The surface of the target covered by the binder was partly greasy and partly basic. One helix contributed Leu10, Lys11, Phe14 and Arg18, an exposed strand ran from Phe44 to Ser49, and a second helix lined the edge with Arg59, Arg63, Val70 and Arg71. The target was the ribonuclease P protein component from a Patescibacteria bacterium, a protein that assists the RNA subunit of the enzyme that matures transfer RNA.

Target sequence: MLKKINIIRLKKEFEEIRTRGEIHQSPIFGLVTLDIRSEGESRFGFVISKKISKKAVVRNKIRRLLAESVRVNLKNIKKGYLVLFLVKKEIIGMKFGEVETEVKRMFERMGIKKQEKRLGVEG

The binder was a minibinder of 81 residues. In the starting design, its second helix placed Val27, Leu28, Ile31 and Phe35 against the greasy part of this surface. Its first strand paired with the target strand through the backbones of Asp44 and Asp46, whose side chains also formed salt bridges with the target's Arg59 and Arg63.

Starting design: EEEEEEYTAEEAEEVLAELGFNINIDVLAAIIDEFFGEKAWEVDLDLMDEDGNEVVITIRRDANGNITVIIRPADEEEEEQ

Co-folded model of the target and the binder:
Amino acid sequence: MLKKINIIRLKKEFEEIRTRGEIHQSPIFGLVTLDIRSEGESRFGFVISKKISKKAVVRNKIRRLLAESVRVNLKNIKKGYLVLFLVKKEIIGMKFGEVETEVKRMFERMGIKKQEKRLGVEG
Amino acid sequence: EEEEEEYTAEEAEEVLAELGFNINIDVLAAIIDEFFGEKAWEVDLDLMDEDGNEVVITIRRDANGNITVIIRPADEEEEEQ
């Protein structure tokens, strides 16, 4: 029975990100995803270049908006994925609801979001 | 102004693995290279697991391709707006 101490396999799976990873673009970030095909928890990263803003306050706000958007949706995300957000400057000034909506849309489009029921869908 | 410990990519991977984050820094850097189209850059990378635990790293790639990583905890005080 394997334990967390056997996590070296991610190094090889990262090589597959370069060749098999899926890249998806939105107006406010890019996503790179890899299905690591394991029972392991999905892992997320947020890349925020200082070129987006020199102000740490702005970068921290962006980071927190994205992290919170993912955190509130964690139960709706399939296991076994590595997801990397590459943030674009267009995210600056956006509200949490707008960011969360885009995150959910991208997760659904990429097929890593579990569909959550909400009083039926009315087209 | 505290000194932050700098790691090589390999060292950072070991530290992150003990924290529960299994990543390949060299591959991440290659992805960042492709996305930004620049060879020398510095980014903040926020890693979050399925439980919502976070760690923030700074990945710096110099013009020679050397990777330096600084690992620090995420800000803990962002409870509300």

All structures and effects described here were computed from models and interface scores, not measured, and whether any design binds in reality is unknown.

The first design carried D46G, in the binder's first strand. It was predicted to improve binding, and the substitution was kept. Asp46 had paired through its backbone with the target's Phe46 and formed a salt bridge with the target's Arg63. Gly46 retained only the backbone pairing. The contacts do not explain the gain, since a favorable charge pair had been given up.

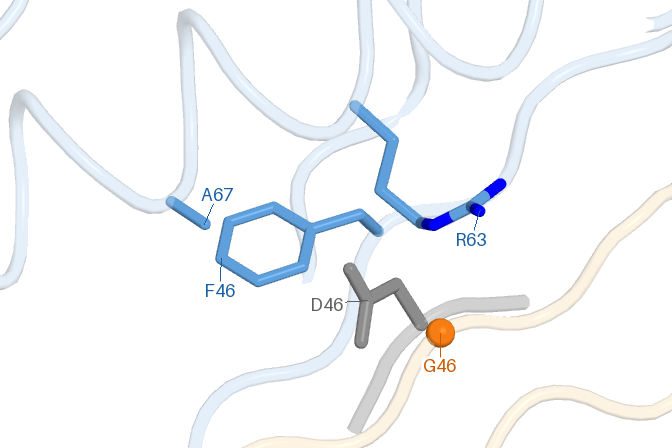
D46G, with the old side chain in gray, the new residue in orange and the target's Phe46, Arg63 and Ala67 in blue. The close-ups each come from a single predicted structure, whose polar contacts are dashed; the description keeps to bonds found in a majority of the models.

The next design added D44W, in the same strand. Predicted affinity decreased sharply, and Asp44 was retained. Asp44 had formed a salt bridge with the target's Arg59. Trp44 kept the backbone pairing with the target's Ile48 and lay against Ile48, Arg59 and Asn60, but had no charge to offer. The loss of the acid beside a basic residue probably outweighed the added aromatic surface.

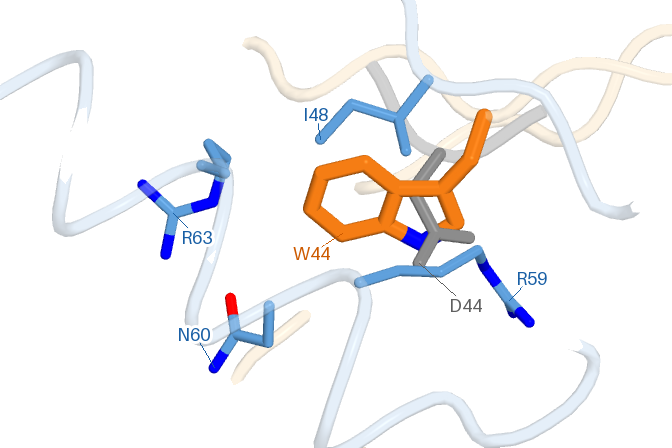
D44W beside the target's Ile48, Arg59, Asn60 and Arg63.

L45P, one residue along, was then tested on the running best. This substitution was predicted to weaken binding severely and was dropped. Leu45 had made only slight contact with the target's Phe46 and Val47, and Pro45 did the same. Elsewhere, the binder's Leu28 lost the target's Leu84, while a few other contacts appeared. The likelier cause lay in the binder itself, because proline generally fits poorly within a strand.

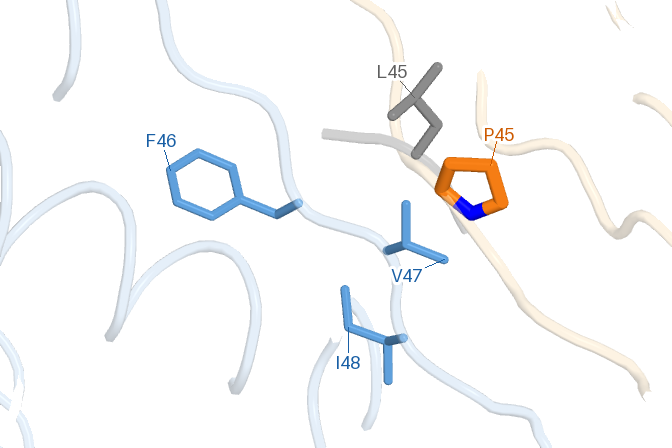
L45P beside the target's Phe46, Val47 and Ile48.

In the following design, F36Y altered the end of the binder's second helix. Predicted affinity increased, and Tyr36 joined the running best. Phe36 had rested on the target's Ser49. Tyr36 did so too, and its side chain also hydrogen-bonded to the backbone of the target's Val87. The added polar group may have helped, but small contacts also appeared elsewhere, including one between the binder's Ala17 and the target's Ile7.

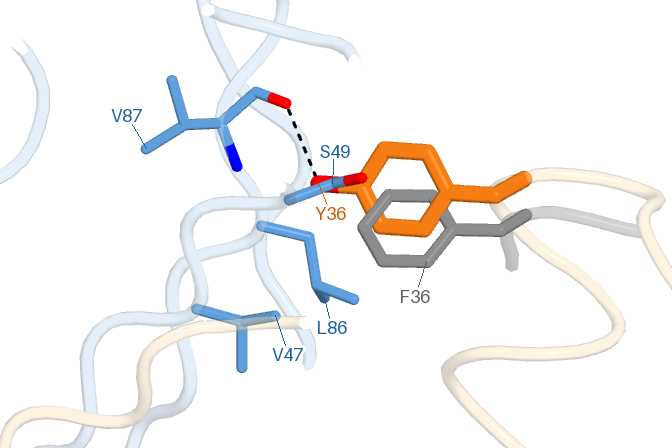
F36Y beside the target's Val47, Ser49, Leu86 and Val87.

E78D, in the binder's C-terminal tail, left predicted affinity essentially unchanged and was not adopted. Glu78 had grazed the target's Ala56, Val57 and Asn60, whereas Asp78 reached only Asn60. With the same charge and so little contact at stake, a small effect was unsurprising.

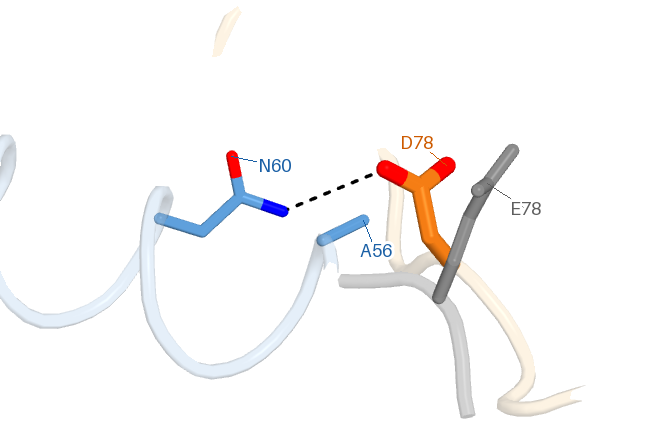
E78D beside the target's Ala56 and Asn60.

The design with I23L, in the loop before the second helix, was predicted to bind about as well as the running best, which kept Ile23. Both side chains lay against the target's Phe14. They are greasy and equal in size, which probably accounts for the result.

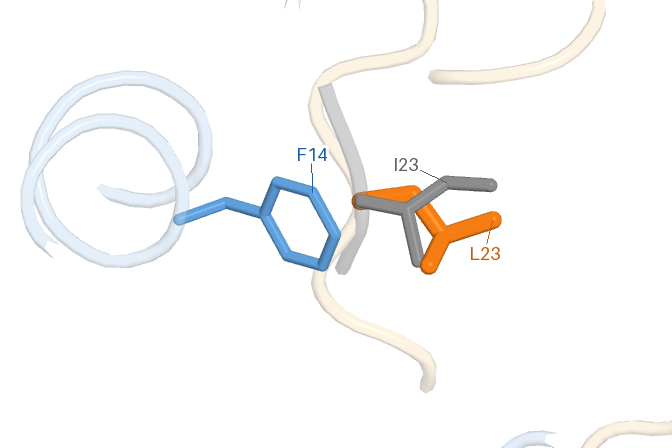
I23L beside the target's Phe14.

E80A, near the end of the tail, was predicted neither to strengthen nor to weaken binding, and Glu80 stayed. Neither residue had a lasting contact with the target, so there was little for the substitution to disturb.

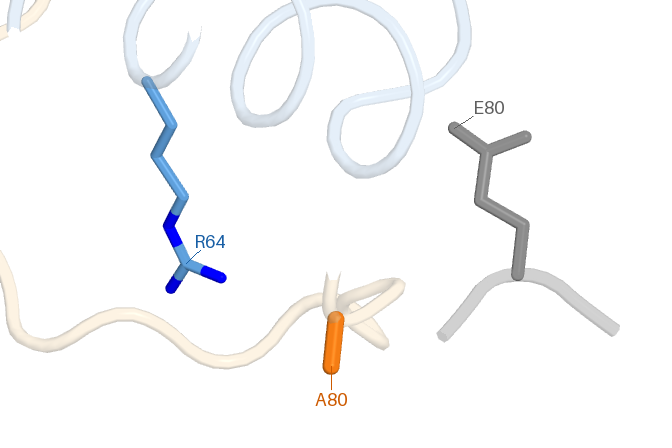
E80A, with the old binder laid onto the new pose, and the target's Arg64.

Three substitutions, N22P, L45V and E77A, were then made together. The combination was predicted to improve binding, and all three were carried forward. Asn22 had touched only the target's Leu10, while Pro22 met Leu2, Ile7, Leu10 and Lys11. Val45 settled more firmly against the target's Val47 than Leu45 had, and Ala77 lay against the target's Asn60, which Glu77 had merely brushed. In exchange, the binder's Asn24 lost its contact with the target's Lys11. The gain may reflect the wider greasy contact, but it cannot be assigned to any one of the three.

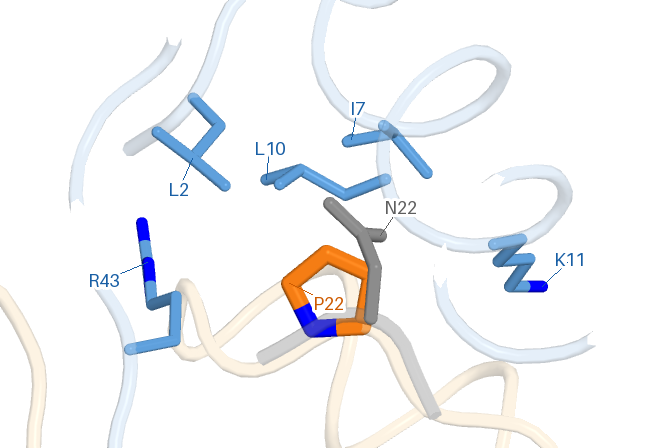
N22P beside the target's Leu2, Ile7, Leu10, Lys11 and Arg43.

P22E, R72Y and E80A were next combined. This design was predicted to impair binding, and none of the three was retained. Glu22 formed a salt bridge with the target's Arg43 and still touched Leu10, but it gave up Leu2, Ile7 and Lys11. The backbone hydrogen bond from the binder's Gly20 to Arg43 also disappeared. Positions 72 and 80 had no steady contact before or after, and E80A had been neutral alone in an earlier background. Suspicion therefore falls on the exchange of a greasy residue for a charged one at position 22, although R72Y was never tested separately.

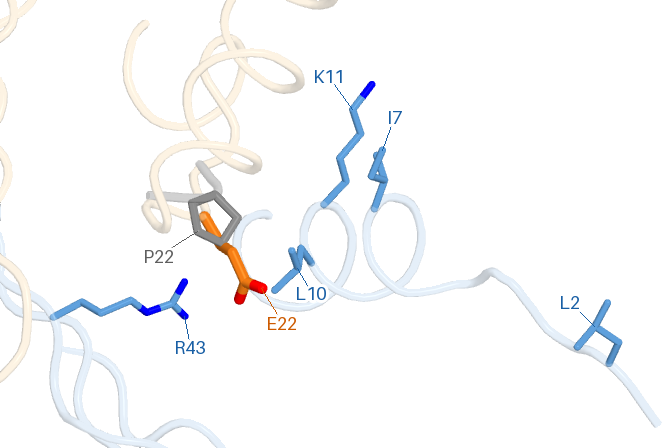
P22E beside the target's Leu2, Ile7, Leu10, Lys11 and Arg43.

A63E, in a loop of the binder, produced no appreciable change in predicted affinity, and Ala63 remained. Neither side chain contacted the target, which fits the flat result.

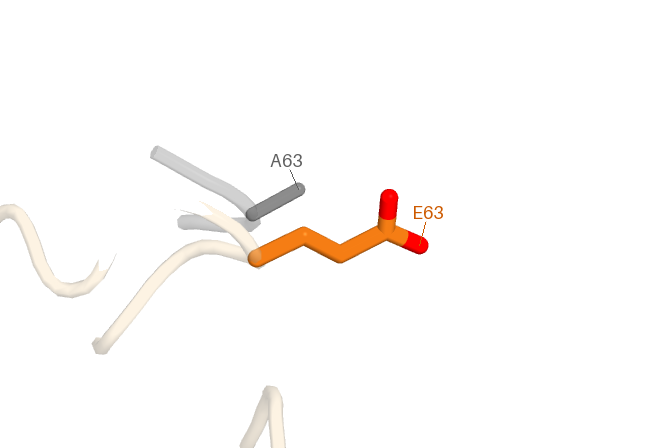
A63E, with no target residue close enough to be drawn.

With M48P, at the end of the binder's first strand, predicted affinity fell steeply, and Met48 was kept. Met48 had paired through its backbone with the target's Phe44 and covered Phe44, Phe46, Ala67, Val70 and Arg71. Pro48 touched only Ile7, and the backbone hydrogen bond from the binder's Gly52 to the target's Arg71 was lost as well. Proline is poorly suited to strand pairing, and the loss of that pairing along with a broad greasy contact probably explains the drop.

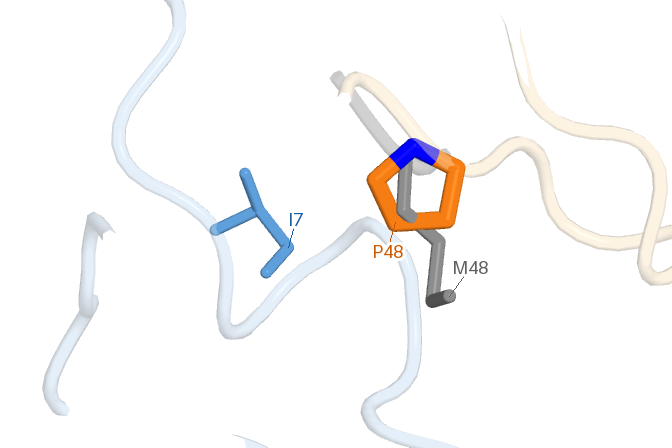
M48P, with the old binder laid onto the new pose, and the target's Ile7.

E42D, at the start of the same strand, was predicted to leave binding much as it was, so Glu42 stayed. Both residues paired through the backbone with the target's Lys50 and lay against it, but the shorter Asp42 no longer formed the salt bridge. The retained negative charge and backbone pairing may have been sufficient.

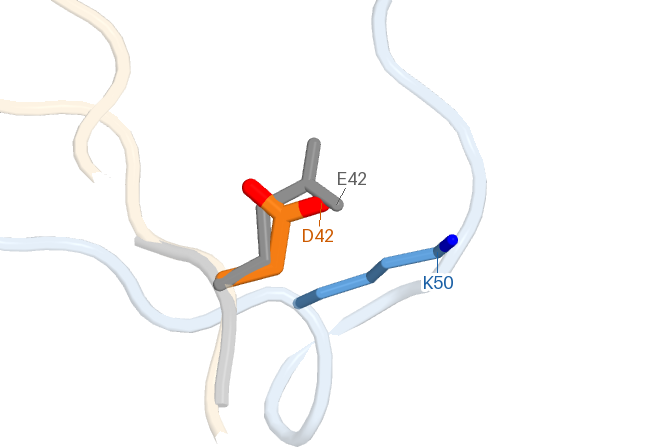
E42D beside the target's Lys50.

Y36F returned position 36 to its original residue in the improved background. Predicted binding was about equal to that of the running best, which kept Tyr36. Phe36 still rested on the target's Ser49 but lost the side-chain hydrogen bonds to the backbone of Val47 and Val87, as well as its own backbone hydrogen bond to Lys51. The hydroxyl thus appeared to matter little here, and its part in the earlier gain became less certain.

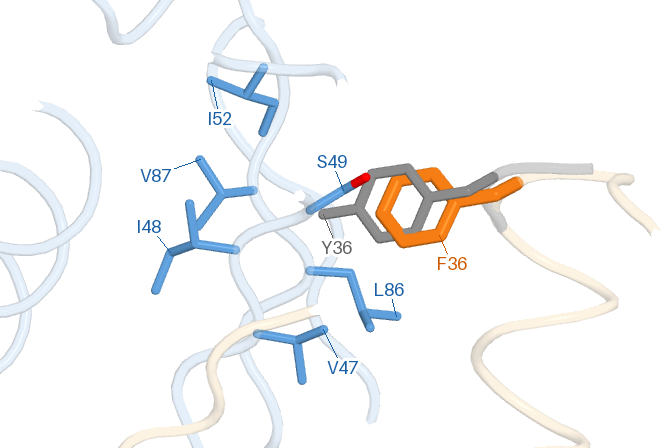
Y36F beside the target's Val47, Ile48, Ser49, Ile52, Leu86 and Val87.

V27P, in the binder's second helix, had no clear predicted effect on binding and was not adopted. Val27 had touched the target's Phe14, Glu15 and Arg18, whereas Pro27 kept only Glu15. The contacts do not explain why this loss cost so little.

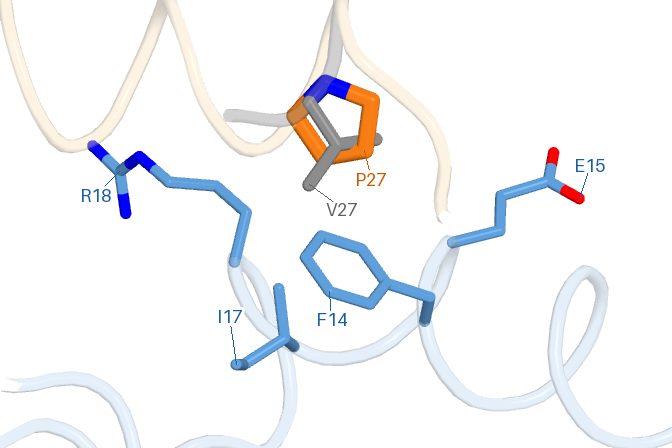
V27P beside the target's Phe14, Glu15, Ile17 and Arg18.

V27Q, at the same position, likewise left predicted affinity level, and Val27 remained. Gln27 touched the same three target residues, so a polar side chain seemed to be accommodated there.

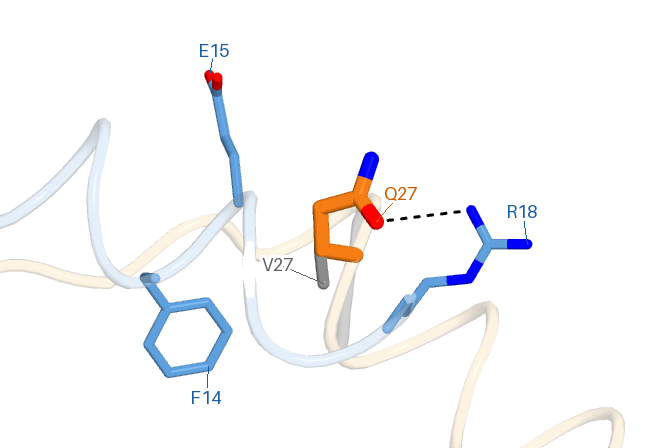
V27Q beside the target's Phe14, Glu15 and Arg18.

L28F, F35I and A77L were introduced together. Their combination was predicted to weaken binding, and all three were discarded. Phe28 kept the target's Phe14 and Leu84 and added Val47, and Leu77 still met Asn60. Ile35, however, held only Leu86 where Phe35 had also covered Gly30 and Lys88. Contacts from the binder's Ile31, Ile32 and Tyr36 were lost too. The smaller side chain at position 35 may have contributed, but the design does not separate the three effects.

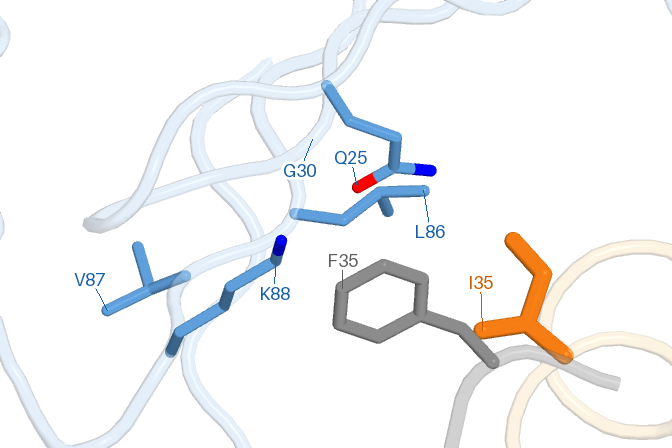
F35I beside the target's Gln25, Gly30, Leu86, Val87 and Lys88.

E50K reversed a charge in the loop after the first strand. Predicted affinity held steady, and Glu50 was kept. Glu50 had sat near the like-charged Glu41 of the target while touching Lys79 and hydrogen-bonding through its side chain to the backbone of Ser42. Lys50 kept only the contact with Glu41. Relief from the like charge may have offset the lost contacts.

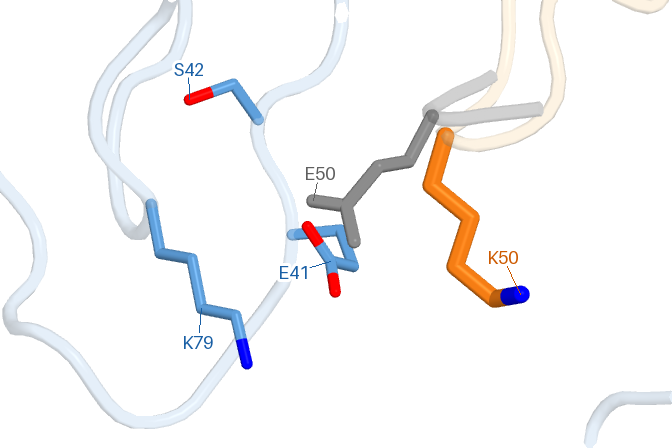
E50K beside the target's Glu41, Ser42 and Lys79.

E18F, in the binder's first helix, was predicted to make no real difference, and Glu18 stayed in place. Glu18 had only skimmed the target's Met1, and Phe18 found no lasting partner, so the added aromatic surface brought no visible benefit.

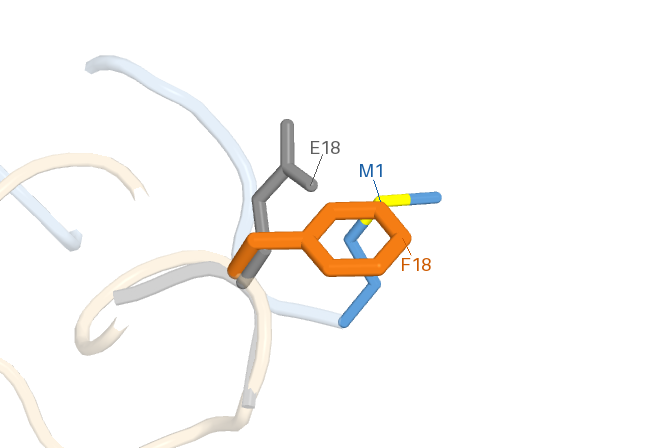
E18F beside the target's Met1.

The best design overall therefore combined D46G, F36Y, N22P, L45V and E77A, and its predicted affinity was much higher than that of the starting design.

Best design: EEEEEEYTAEEAEEVLAELGFPINIDVLAAIIDEFYGEKAWEVDVGLMDEDGNEVVITIRRDANGNITVIIRPADEAEEEQ

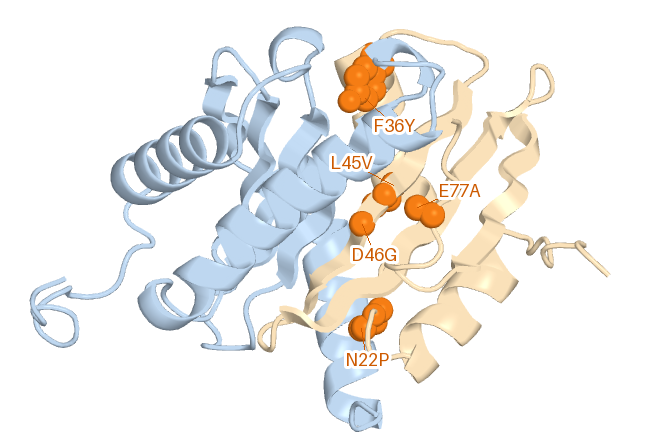
The whole complex, with the target in pale blue, the binder in pale orange and the side chains that differ from the start as orange spheres.

For this target, the predictions favored a binder whose first strand paired with the strand from Phe44 to Ser49. An acid at position 44, facing Arg59, was preferred to tryptophan, and either acid served at position 42 near Lys50. Glycine was favored over aspartate at position 46, for reasons the contacts left open. Position 48 called for a long greasy side chain such as methionine, and proline was to be avoided at both 45 and 48. Around Leu2, Ile7 and Leu10, proline at position 22 looked more suitable than glutamate, though both substitutions there were tested only in company. The second helix supplied greasy cover through residues 28, 31, 32 and 35. A large aromatic residue at 35 seemed preferable, again without a separate test. Position 36 accepted either tyrosine or phenylalanine, 23 accepted isoleucine or leucine, and 27 tolerated valine, glutamine and even proline. Substitutions at 18, 63, 78 and 80, where contact was slight or absent, offered little predicted return.